Fitting an antibody to ribosomal protein uS8

A protein surface that mixes aromatic rings, charges and exposed backbone poses a chemical problem: a binder has to cover the greasy parts while offering partners to the polar groups it takes out of water. Here that surface belongs to small ribosomal subunit protein uS8 from Nitrosopumilus maritimus, and the binder is an antibody Fv. All structures and outcomes below come from prediction, with nothing measured.

Target sequence: MPATNILANLFVTLYNNETRRKGECTILPTSKLGIEVLKTLQKDGYIGEFEHIDDKRGGKFKIKLLAKITKCGAISPRFKVKTDEFNNWEQQYLPAYDRGMLLVTTNQGVMSHHEATQKGIGGFLIGYVY

Starting design: VH: QVQLVQSGAEVKKPGASVKVSCKASGYTFTRNIMNWMRQAPGQGLEWMGWILGNGSRATYADKFQGRVTFTLDTSISTAYMELSRLRSDDTAVYYCARSKFDPPTGSSYIDIWGQGTLVTVSS VL: DVVMTQSPLSLPVTLGQPASISCRSSQSLLYLDVNNVLHWYLQKPGQSPQLLIYLASNRASGVPDRFSGSGSGTDFTLKISRVEAEDVGVYYCMQALDEHYTFGQGTKLEIK

The predicted pose of the binder on its target:
Amino acid sequence: MPATNILANLFVTLYNNETRRKGECTILPTSKLGIEVLKTLQKDGYIGEFEHIDDKRGGKFKIKLLAKITKCGAISPRFKVKTDEFNNWEQQYLPAYDRGMLLVTTNQGVMSHHEATQKGIGGFLIGYVY
Amino acid sequence: QVQLVQSGAEVKKPGASVKVSCKASGYTFTRNIMNWMRQAPGQGLEWMGWILGNGSRATYADKFQGRVTFTLDTSISTAYMELSRLRSDDTAVYYCARSKFDPPTGSSYIDIWGQGTLVTVSS
Amino acid sequence: DVVMTQSPLSLPVTLGQPASISCRSSQSLLYLDVNNVLHWYLQKPGQSPQLLIYLASNRASGVPDRFSGSGSGTDFTLKISRVEAEDVGVYYCMQALDEHYTFGQGTKLEIK
């Protein structure tokens, strides 16, 4: 498995299991970035509870799926987003203003573009979900 | 199919401006990125910048900042590149190119290029 | 800006023999542990460039399987397992890690 695809593999795994109407999925290996992405998805209601399972090989996540994800994925190239530009990027990646979220890395961690807007901070786009 | 058709060759004098058009067909213009590159005779490719297909943001290479402007007419799926204060070393073939959004990878990358427009700057 | 350095700049090859082109970046092109944001293009004589490889290792649609890309971080390689006459042209790597893109200098492949 290519080591360079950890975040893309996270999104593909979520998408594939949601489209197969599974109630849960497993993602391995774990990563610090993956934890922050999952917390952000959970906070905005796209996934349910998740737990870290020690399998003595780098761990794995067991994730409760809520049938809330129509599509998700990583975003590249790395787009820098200023505090007043989120609406423009919604138009590029999301189907409507009030549907979906962008995942943003900021100096305060990974968060939704909604939270970044409320905090008045910018960052880099790393993914989308809707 | 996806196609980018550019305007014809131009001859300009130093100090003038040139505006090259790029008409797109076969894809959703407003949801993709349009790039501009150039290639001087016998030289390599040089990226000039890009514009979002909805017109809301453009990014320019530092070398061209202040001299180049990208615009769109979305009603006819056409992008424009205007380069001002032309110099003889601006003689080049200018290309437009679309960045395709690739859902499986979540990435955008340049996949389709226009045929190129020769701009000659001479006195 | 990220500097892209190709080697060699000129590559004469005998028909049917393999060819290898190196591309090195001044900084890592690995984006968030996901993808190496490095693309390869071929410009055949008198033509516009065409996409060969995207994200370091993925062949574009219609590109023969004798073309392959590999590498990660700062060092990348394009390989042609058996060079054919239609492979003549200039090969460019391009980084698209951030919003400002850069090309390598180009490698001219020709049949000797």

Antibody residues carry H: for the heavy chain or L: for the light, numbered sequentially along each chain, while target residues have no prefix. The CDRs are the antibody's binding loops. Each round alters the current lead, the best design so far.

Q: What do H:Ser56Thr and H:Arg57Lys in CDR-H2, with L:Tyr101Phe in CDR-L3, do to the starting design?

A: Predicted affinity increases, and all three replacements enter the current lead. The start has no reliably modelled placement on the target. Now H:Thr56 rests against Asn88, L:Phe101 lies against Pro77, and H:Lys57 forms a salt bridge with Glu85 and a hydrogen bond to the Lys80 backbone. Opposite charges and paired nonpolar rings both make chemical sense, but the credit cannot be divided.

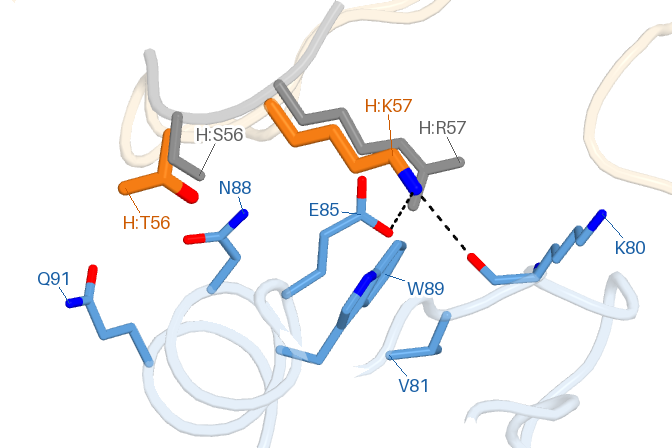
H:Arg57Lys and H:Ser56Thr, with old side chains gray and new ones orange, beside target Lys80, Glu85 and Asn88 in blue. These views use one predicted model apiece and draw its polar contacts as dashes; the text follows the consensus of the predictions, so the two can differ.

Q: How does H:Thr56Ser fare with L:Ala96Val and L:Leu97Glu in CDR-L3?

A: It ranks far lower. In the current lead, H:Thr56 meets Asn88, L:Ala96 grazes Pro77, and L:Leu97 shares a backbone hydrogen bond with Arg78. The variant cannot be placed with confidence, so no new contacts reveal which replacement is responsible.

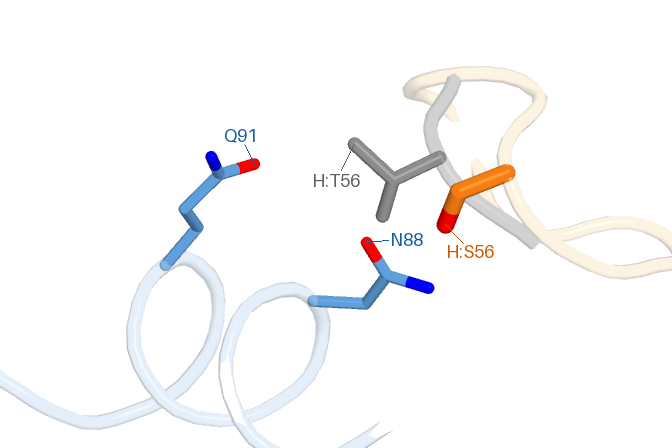
H:Thr56Ser with target Asn88 and Gln91.

Q: What about two aromatics, L:Val34Trp in CDR-L1 and L:Asp98Phe in CDR-L3?

A: Predicted affinity decreases. Where valine only brushes Thr4 and Leu7, tryptophan covers Asn5 through Ala8, Ala74 and Ser76. Phenylalanine gives up the aspartate's salt bridge to Arg78, and the neighbouring L:Leu97 backbone bond goes too. The extra packing apparently fails to repay what is disturbed.

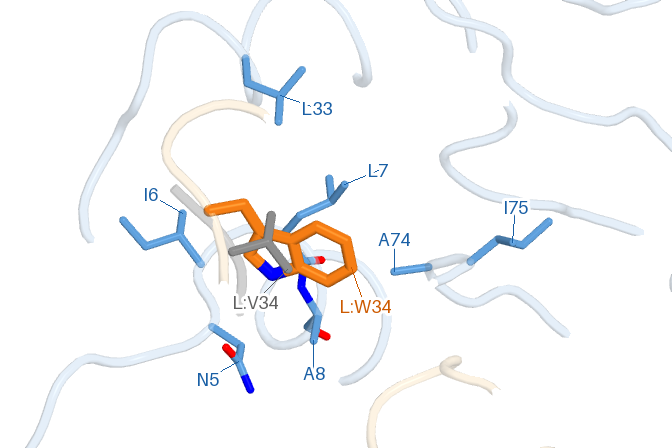
L:Val34Trp with target Asn5, Ile6, Leu7, Ala8 and Ala74.

Q: What follows from H:Thr105Lys in CDR-H3, with L:Leu32Phe and L:Val34His in CDR-L1?

A: The design ranks lower. All three positions previously make little or no contact. Now the lysine reaches Val12, the phenylalanine meets Arg78, Phe124 and Ile126, and the histidine hydrogen-bonds to Ser31. However, H:Lys57 loses its Lys80 bond and its packing against Glu85, suggesting that these gains come at the expense of fit elsewhere.

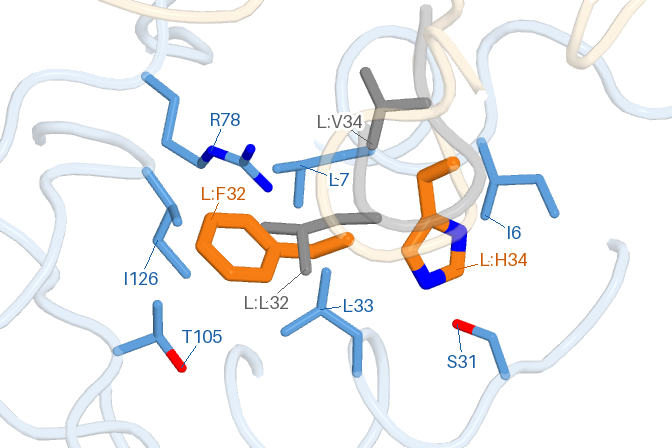
L:Val34His and L:Leu32Phe with target Leu7, Ser31, Arg78 and Ile126.

Q: And if H:Thr56Ser joins L:Val34Leu and L:Val37Arg in CDR-L1?

A: Predicted affinity decreases sharply, and no dependable complex emerges. L:Val37 sits just within reach of Ser76 in the current lead, so a long, charged arginine may be hard to accommodate there. The other two replacements could also contribute.

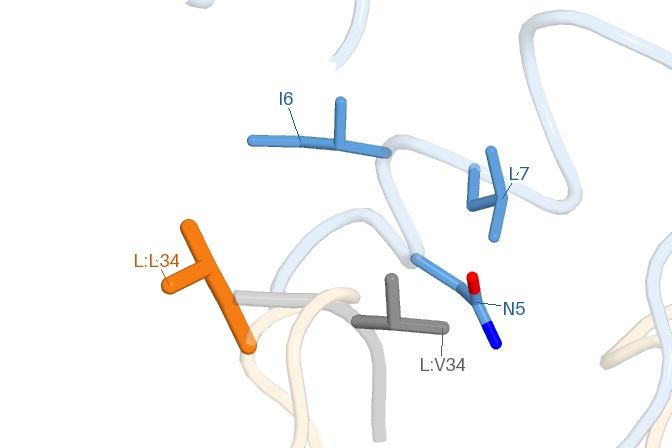
L:Val34Leu with target Asn5, Ile6 and Leu7.

Q: What comes of H:Ser107Thr in CDR-H3, L:Val34Gly in CDR-L1 and L:Ser57Thr in CDR-L2?

A: This design ranks far higher and becomes the current lead. The replaced residues do little directly: H:Thr107 still grazes Ser76, L:Gly34 brushes Ile6, and L:Thr57 has no lasting contact. The gains appear nearby, where L:Leu30 settles against Ile6 and L:Leu32 meets Ile126 while bonding backbone to backbone with Leu7. Glycine, flexible and without a side chain, plausibly lets CDR-L1 lie closer to this hydrophobic patch, although the round does not isolate it.

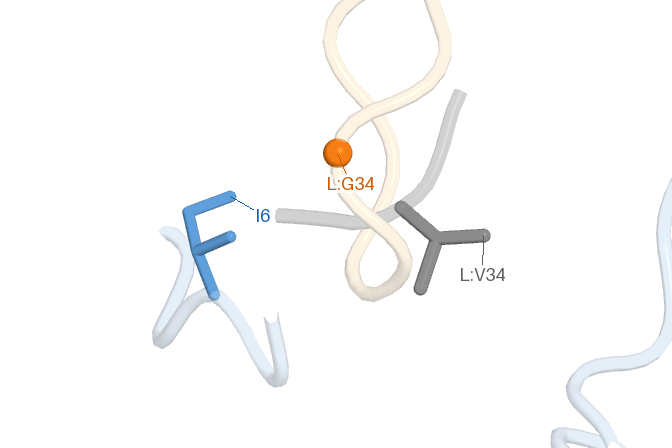
L:Val34Gly near target Ile6, with the old binder overlaid on the new pose.

Q: Where do H:Lys57Tyr, H:Pro104Tyr in CDR-H3 and L:Leu97Phe leave the design?

A: It ranks lower than the current lead. H:Tyr104 gains backbone bonds to Lys71 and Tyr128, where proline only skims Tyr128, and L:Phe97 keeps the backbone bond to Arg78. H:Tyr57 still touches Glu85 but forfeits the salt bridge and the Lys80 bond. That loss, along with the vanished bond between L:Leu32 and Leu7, may outweigh the gains.

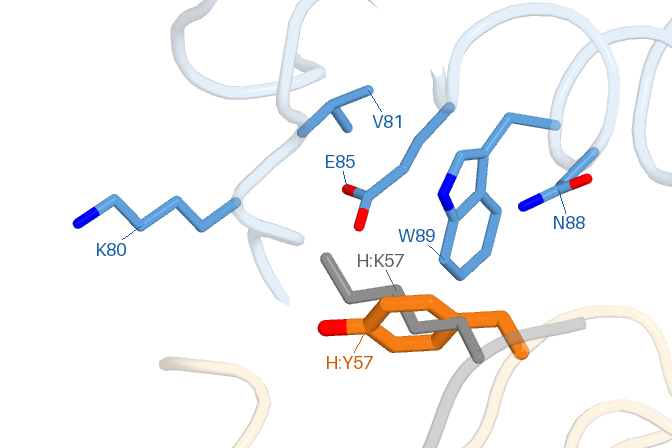
H:Lys57Tyr with target Lys80, Glu85 and Trp89.

Q: What happens with one replacement in each heavy-chain CDR, H:Ile33Val, H:Thr56Asn and H:Gly106Ile?

A: There is a large decrease in predicted affinity, and the binding arrangement becomes uncertain. In the current lead, H:Ile33 leans on Phe79, H:Thr56 bonds to Asn88, and H:Gly106 pairs its backbone with that of Ser76. A branched isoleucine could obstruct so close an approach, and the shorter valine could cover Phe79 less well.

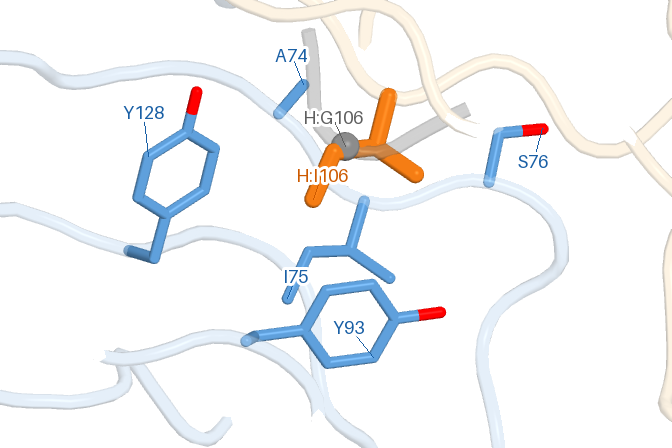
H:Gly106Ile with target Ile75, Ser76, Tyr93 and Tyr128.

Q: How do H:Thr107Ser, L:Gly34Val and L:Asp98Glu compare with the current lead?

A: Together they rank far lower. Glutamate preserves the Arg78 salt bridge, serine gains a bond to Ser76, and valine contacts Asn5 and Ile6. Yet L:Leu30 leaves Ile6, and hydrogen bonds from H:Thr56 to Asn88 and H:Pro103 to Tyr128 disappear. This fits the idea that a side chain at L:34 hinders the seating of its loop, without proving it.

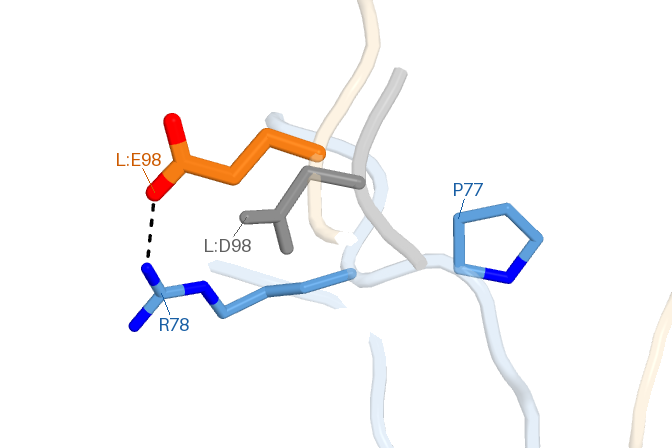
L:Asp98Glu with target Pro77 and Arg78.

Q: What is the effect of H:Arg31Lys in CDR-H1 with H:Thr56Ser?

A: Predicted affinity is about unchanged, and the current lead stays. Lysine bonds to the Gln91 backbone as arginine does, and serine still lies against Asn88, now bonding through its backbone. Since serine is tolerated here, it seems unlikely to be the sole cause of the earlier steep drops that include it.

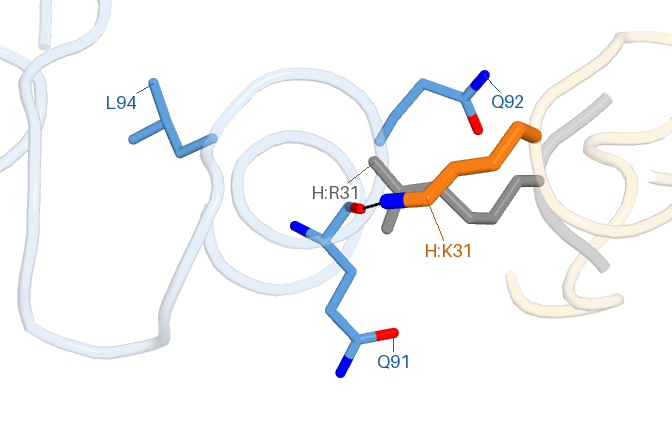
H:Arg31Lys with target Gln91, Gln92 and Leu94.

Q: What about H:Thr56Tyr, L:Tyr31Asn in CDR-L1 and L:Asp98Tyr?

A: The variant ranks roughly level and is not kept. H:Tyr56 bonds to Asn88 and the Asp84 backbone. L:Asn31 trades the tyrosine's contacts with Ile75 and Arg78 for packing against Ala74 and a Ser76 hydrogen bond, while L:Tyr98 loses the salt bridge. The antibody also shifts on the target, so gains and losses may balance in a somewhat different fit.

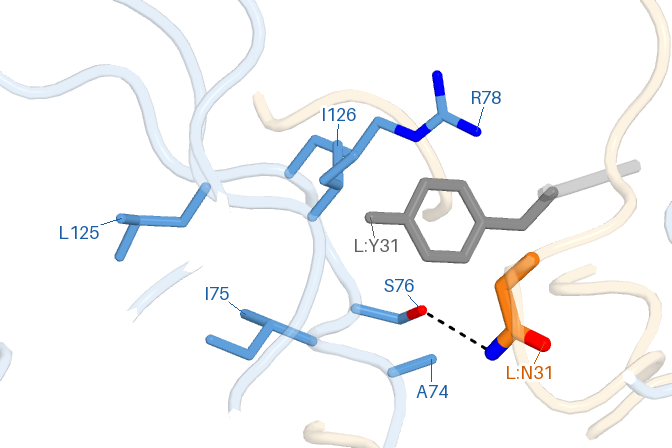
L:Tyr31Asn with target Ala74, Ile75, Ser76 and Arg78.

Q: How does the design respond to H:Trp50Val in CDR-H2 and H:Pro104Glu?

A: Its predicted affinity decreases steeply. The broad tryptophan ring spans Phe79 and Trp89, whereas neither the valine nor the glutamate keeps hold of the target. CDR-H3 also loses contacts with Tyr93, Tyr128 and Ser76. Uncovering the aromatic patch is a likely cost, though exchanging proline for a charged residue may unsettle CDR-H3 as well.

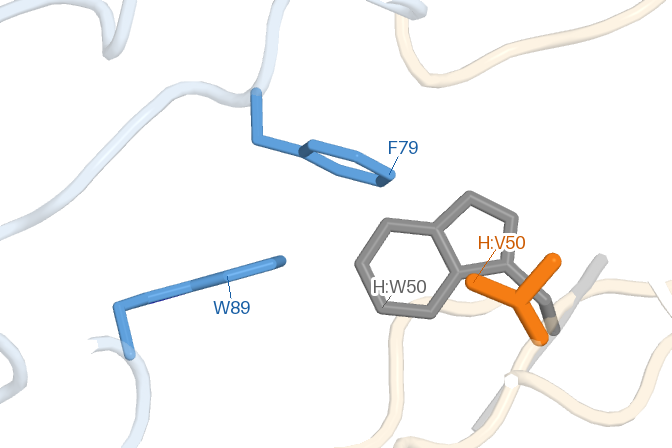
H:Trp50Val with target Phe79 and Trp89.

Q: What do H:Phe101Trp in CDR-H3 and L:Asp98Gln bring?

A: The ranking hardly moves, so neither is carried forward. Tryptophan keeps the Tyr93 contact and extends to Tyr128, although H:Pro103 loses its bond there. Neutral glutamine only skims Pro77 and Arg78. Either the lost salt bridge matters little, or the larger ring compensates for it.

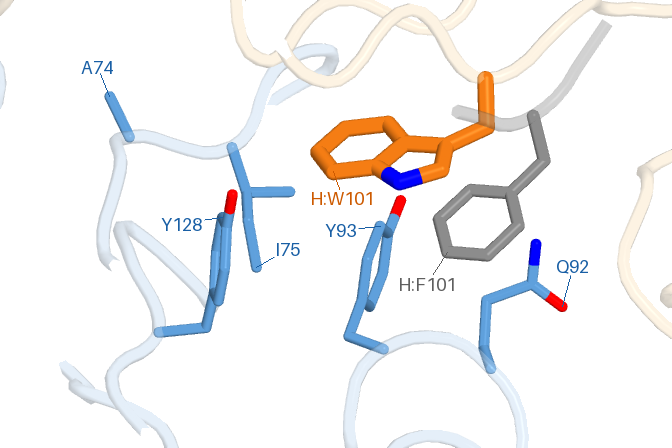
H:Phe101Trp with target Tyr93 and Tyr128.

Q: And H:Lys57Tyr paired with H:Thr107Ser?

A: The pair ranks lower. Tyrosine lies against Glu85 and Trp89 much as lysine does, but supplies neither the positive charge nor the Lys80 bond. Serine bonds to Ser76 while H:Gly106 loses its own backbone bond to that residue. A second decline with this tyrosine suggests that packing alone cannot substitute for lysine's polar contacts.

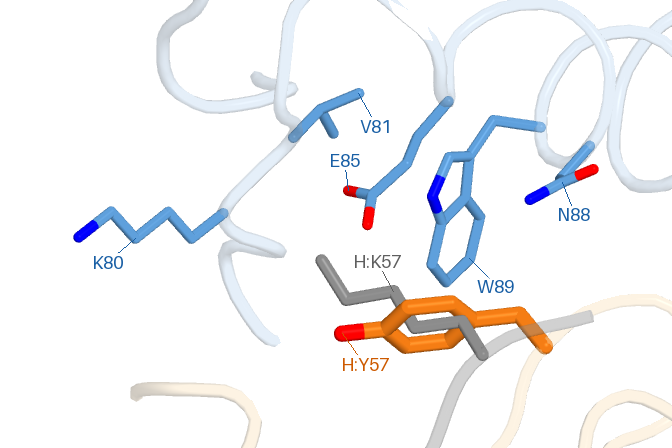
H:Lys57Tyr with target Lys80, Glu85, Asn88 and Trp89.

Q: What results from H:Ala58Thr in CDR-H2, H:Pro104Gly and H:Thr107Ser?

A: Predicted affinity holds about steady, leaving the current lead in place. Neither residue at H:58 makes lasting contact, and serine grazes Ser76 as threonine does. Glycine turns the proline's light touch on Tyr128 into a backbone hydrogen bond, while H:Asn54 loses its bond to Gln91. These positions appear to accept small alternatives, at least in combination.

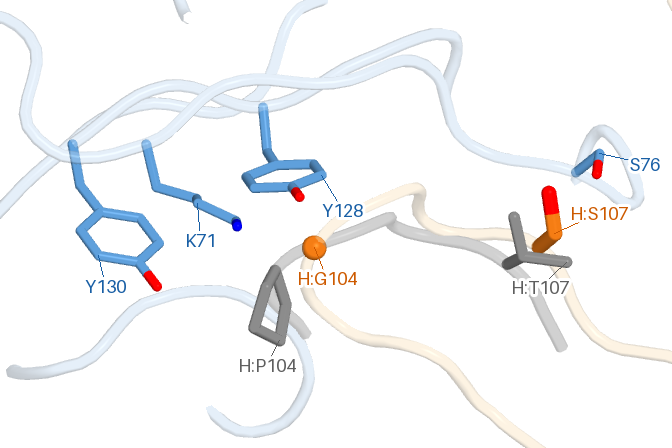
H:Pro104Gly and H:Thr107Ser with target Lys71, Ser76 and Tyr128.

Q: How do H:Lys57Asn, H:Ser108His in CDR-H3 and L:Glu99Gln in CDR-L3 fare?

A: They decrease predicted affinity. Histidine retains the Ser76 backbone bond and adds contacts with Pro77, Phe79 and Tyr93, and glutamine keeps the glutamate's bond to the Lys80 backbone. Asparagine hydrogen-bonds to Glu85 and Asn88 but cannot form a salt bridge. The missing lysine is again a reasonable suspect, though contacts also change elsewhere.

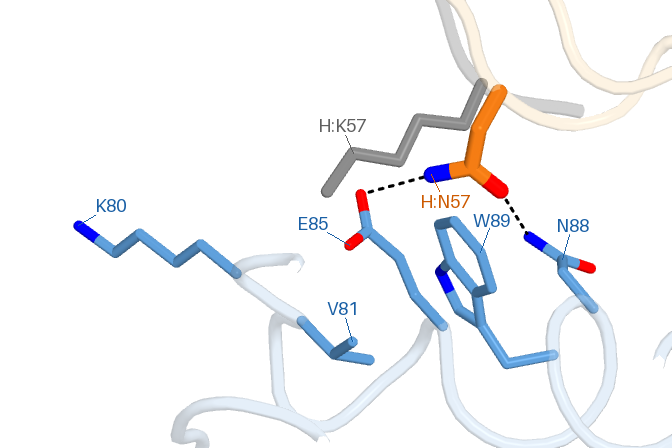
H:Lys57Asn with target Lys80, Glu85 and Asn88.

Q: What happens with H:Arg31Thr, H:Thr56Asn and H:Thr107Ser?

A: The design probably ranks lower and is set aside. H:Thr31 bonds through its backbone to Gln92, in place of the arginine's bond to Gln91. Asparagine maintains the Asn88 contacts and serine bonds to Ser76, while H:Asn54 lets go of Gln91 and L:Leu30 of Ile6. Those last losses also occur in a level round, so the contacts offer no clear explanation.

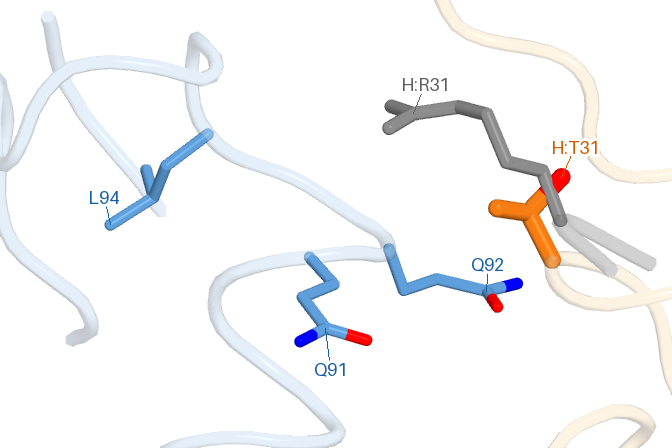
H:Arg31Thr with target Gln91, Gln92 and Leu94.

Q: What comes of L:Val37Thr in CDR-L1 and L:Ala96Met in CDR-L3?

A: Predicted affinity increases, and both join the current lead. Threonine brushes Ser76 just as valine does. Methionine lies against Pro77, which alanine scarcely reaches, and H:Asn54 gains a bond to the Asn88 backbone. A flexible nonpolar side chain filling space beside the proline ring is the likeliest explanation, although the threonine may contribute.

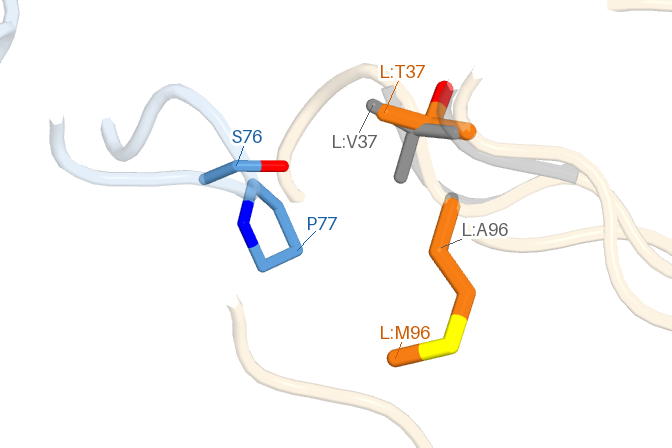
L:Ala96Met and L:Val37Thr with target Ser76 and Pro77.

That design is the best overall, ranking far higher than the start and giving a confidently predicted interface. It carries H:Ser56Thr, H:Arg57Lys, H:Ser107Thr, L:Val34Gly, L:Val37Thr, L:Ser57Thr, L:Ala96Met and L:Tyr101Phe.

Final design: VH: QVQLVQSGAEVKKPGASVKVSCKASGYTFTRNIMNWMRQAPGQGLEWMGWILGNGTKATYADKFQGRVTFTLDTSISTAYMELSRLRSDDTAVYYCARSKFDPPTGTSYIDIWGQGTLVTVSS VL: DVVMTQSPLSLPVTLGQPASISCRSSQSLLYLDGNNTLHWYLQKPGQSPQLLIYLATNRASGVPDRFSGSGSGTDFTLKISRVEAEDVGVYYCMQMLDEHFTFGQGTKLEIK

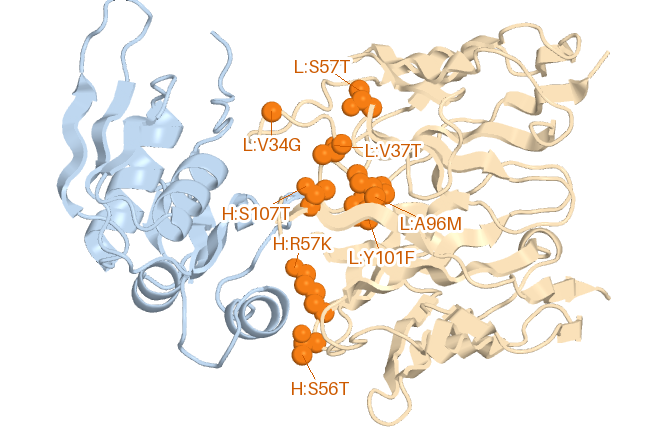
The whole final complex, with the target pale blue, the binder pale orange and side chains that differ from the start as orange spheres.

Q: What does this target want from a binder?

A: The predictions favor nonpolar cover for its hydrophobic patches, though every round combines replacements and single-position lessons remain inferences. H:Trp50, H:Ile33 and H:Leu52 cover Phe79 and Trp89, and an aromatic at H:101 meets Tyr93. L:Met96 and L:Phe101 lie against Pro77, while L:Leu30 and L:Leu32 cover Ile6, Leu7 and Ile126.

Among polar contacts, they favor lysine at H:57, facing Glu85 and the Lys80 backbone, and a hydrogen-bonding residue at H:56 beside Asn88. The best design also pairs backbone with backbone: H:Gly106 and H:Ser108 with Ser76, L:Leu97 with Arg78, and L:Leu32 with Leu7. Glycine at L:34 and H:106 seems to leave room for this close approach. The L:Asp98 salt bridge looks more negotiable, since two variants without it rank about level.

The predictions argue against bulk at L:34 or H:106, arginine at L:37, a small residue in place of H:Trp50, and a neutral one in place of H:Lys57. They also give little reward to larger side chains that add contacts in one place while loosening the fit in another.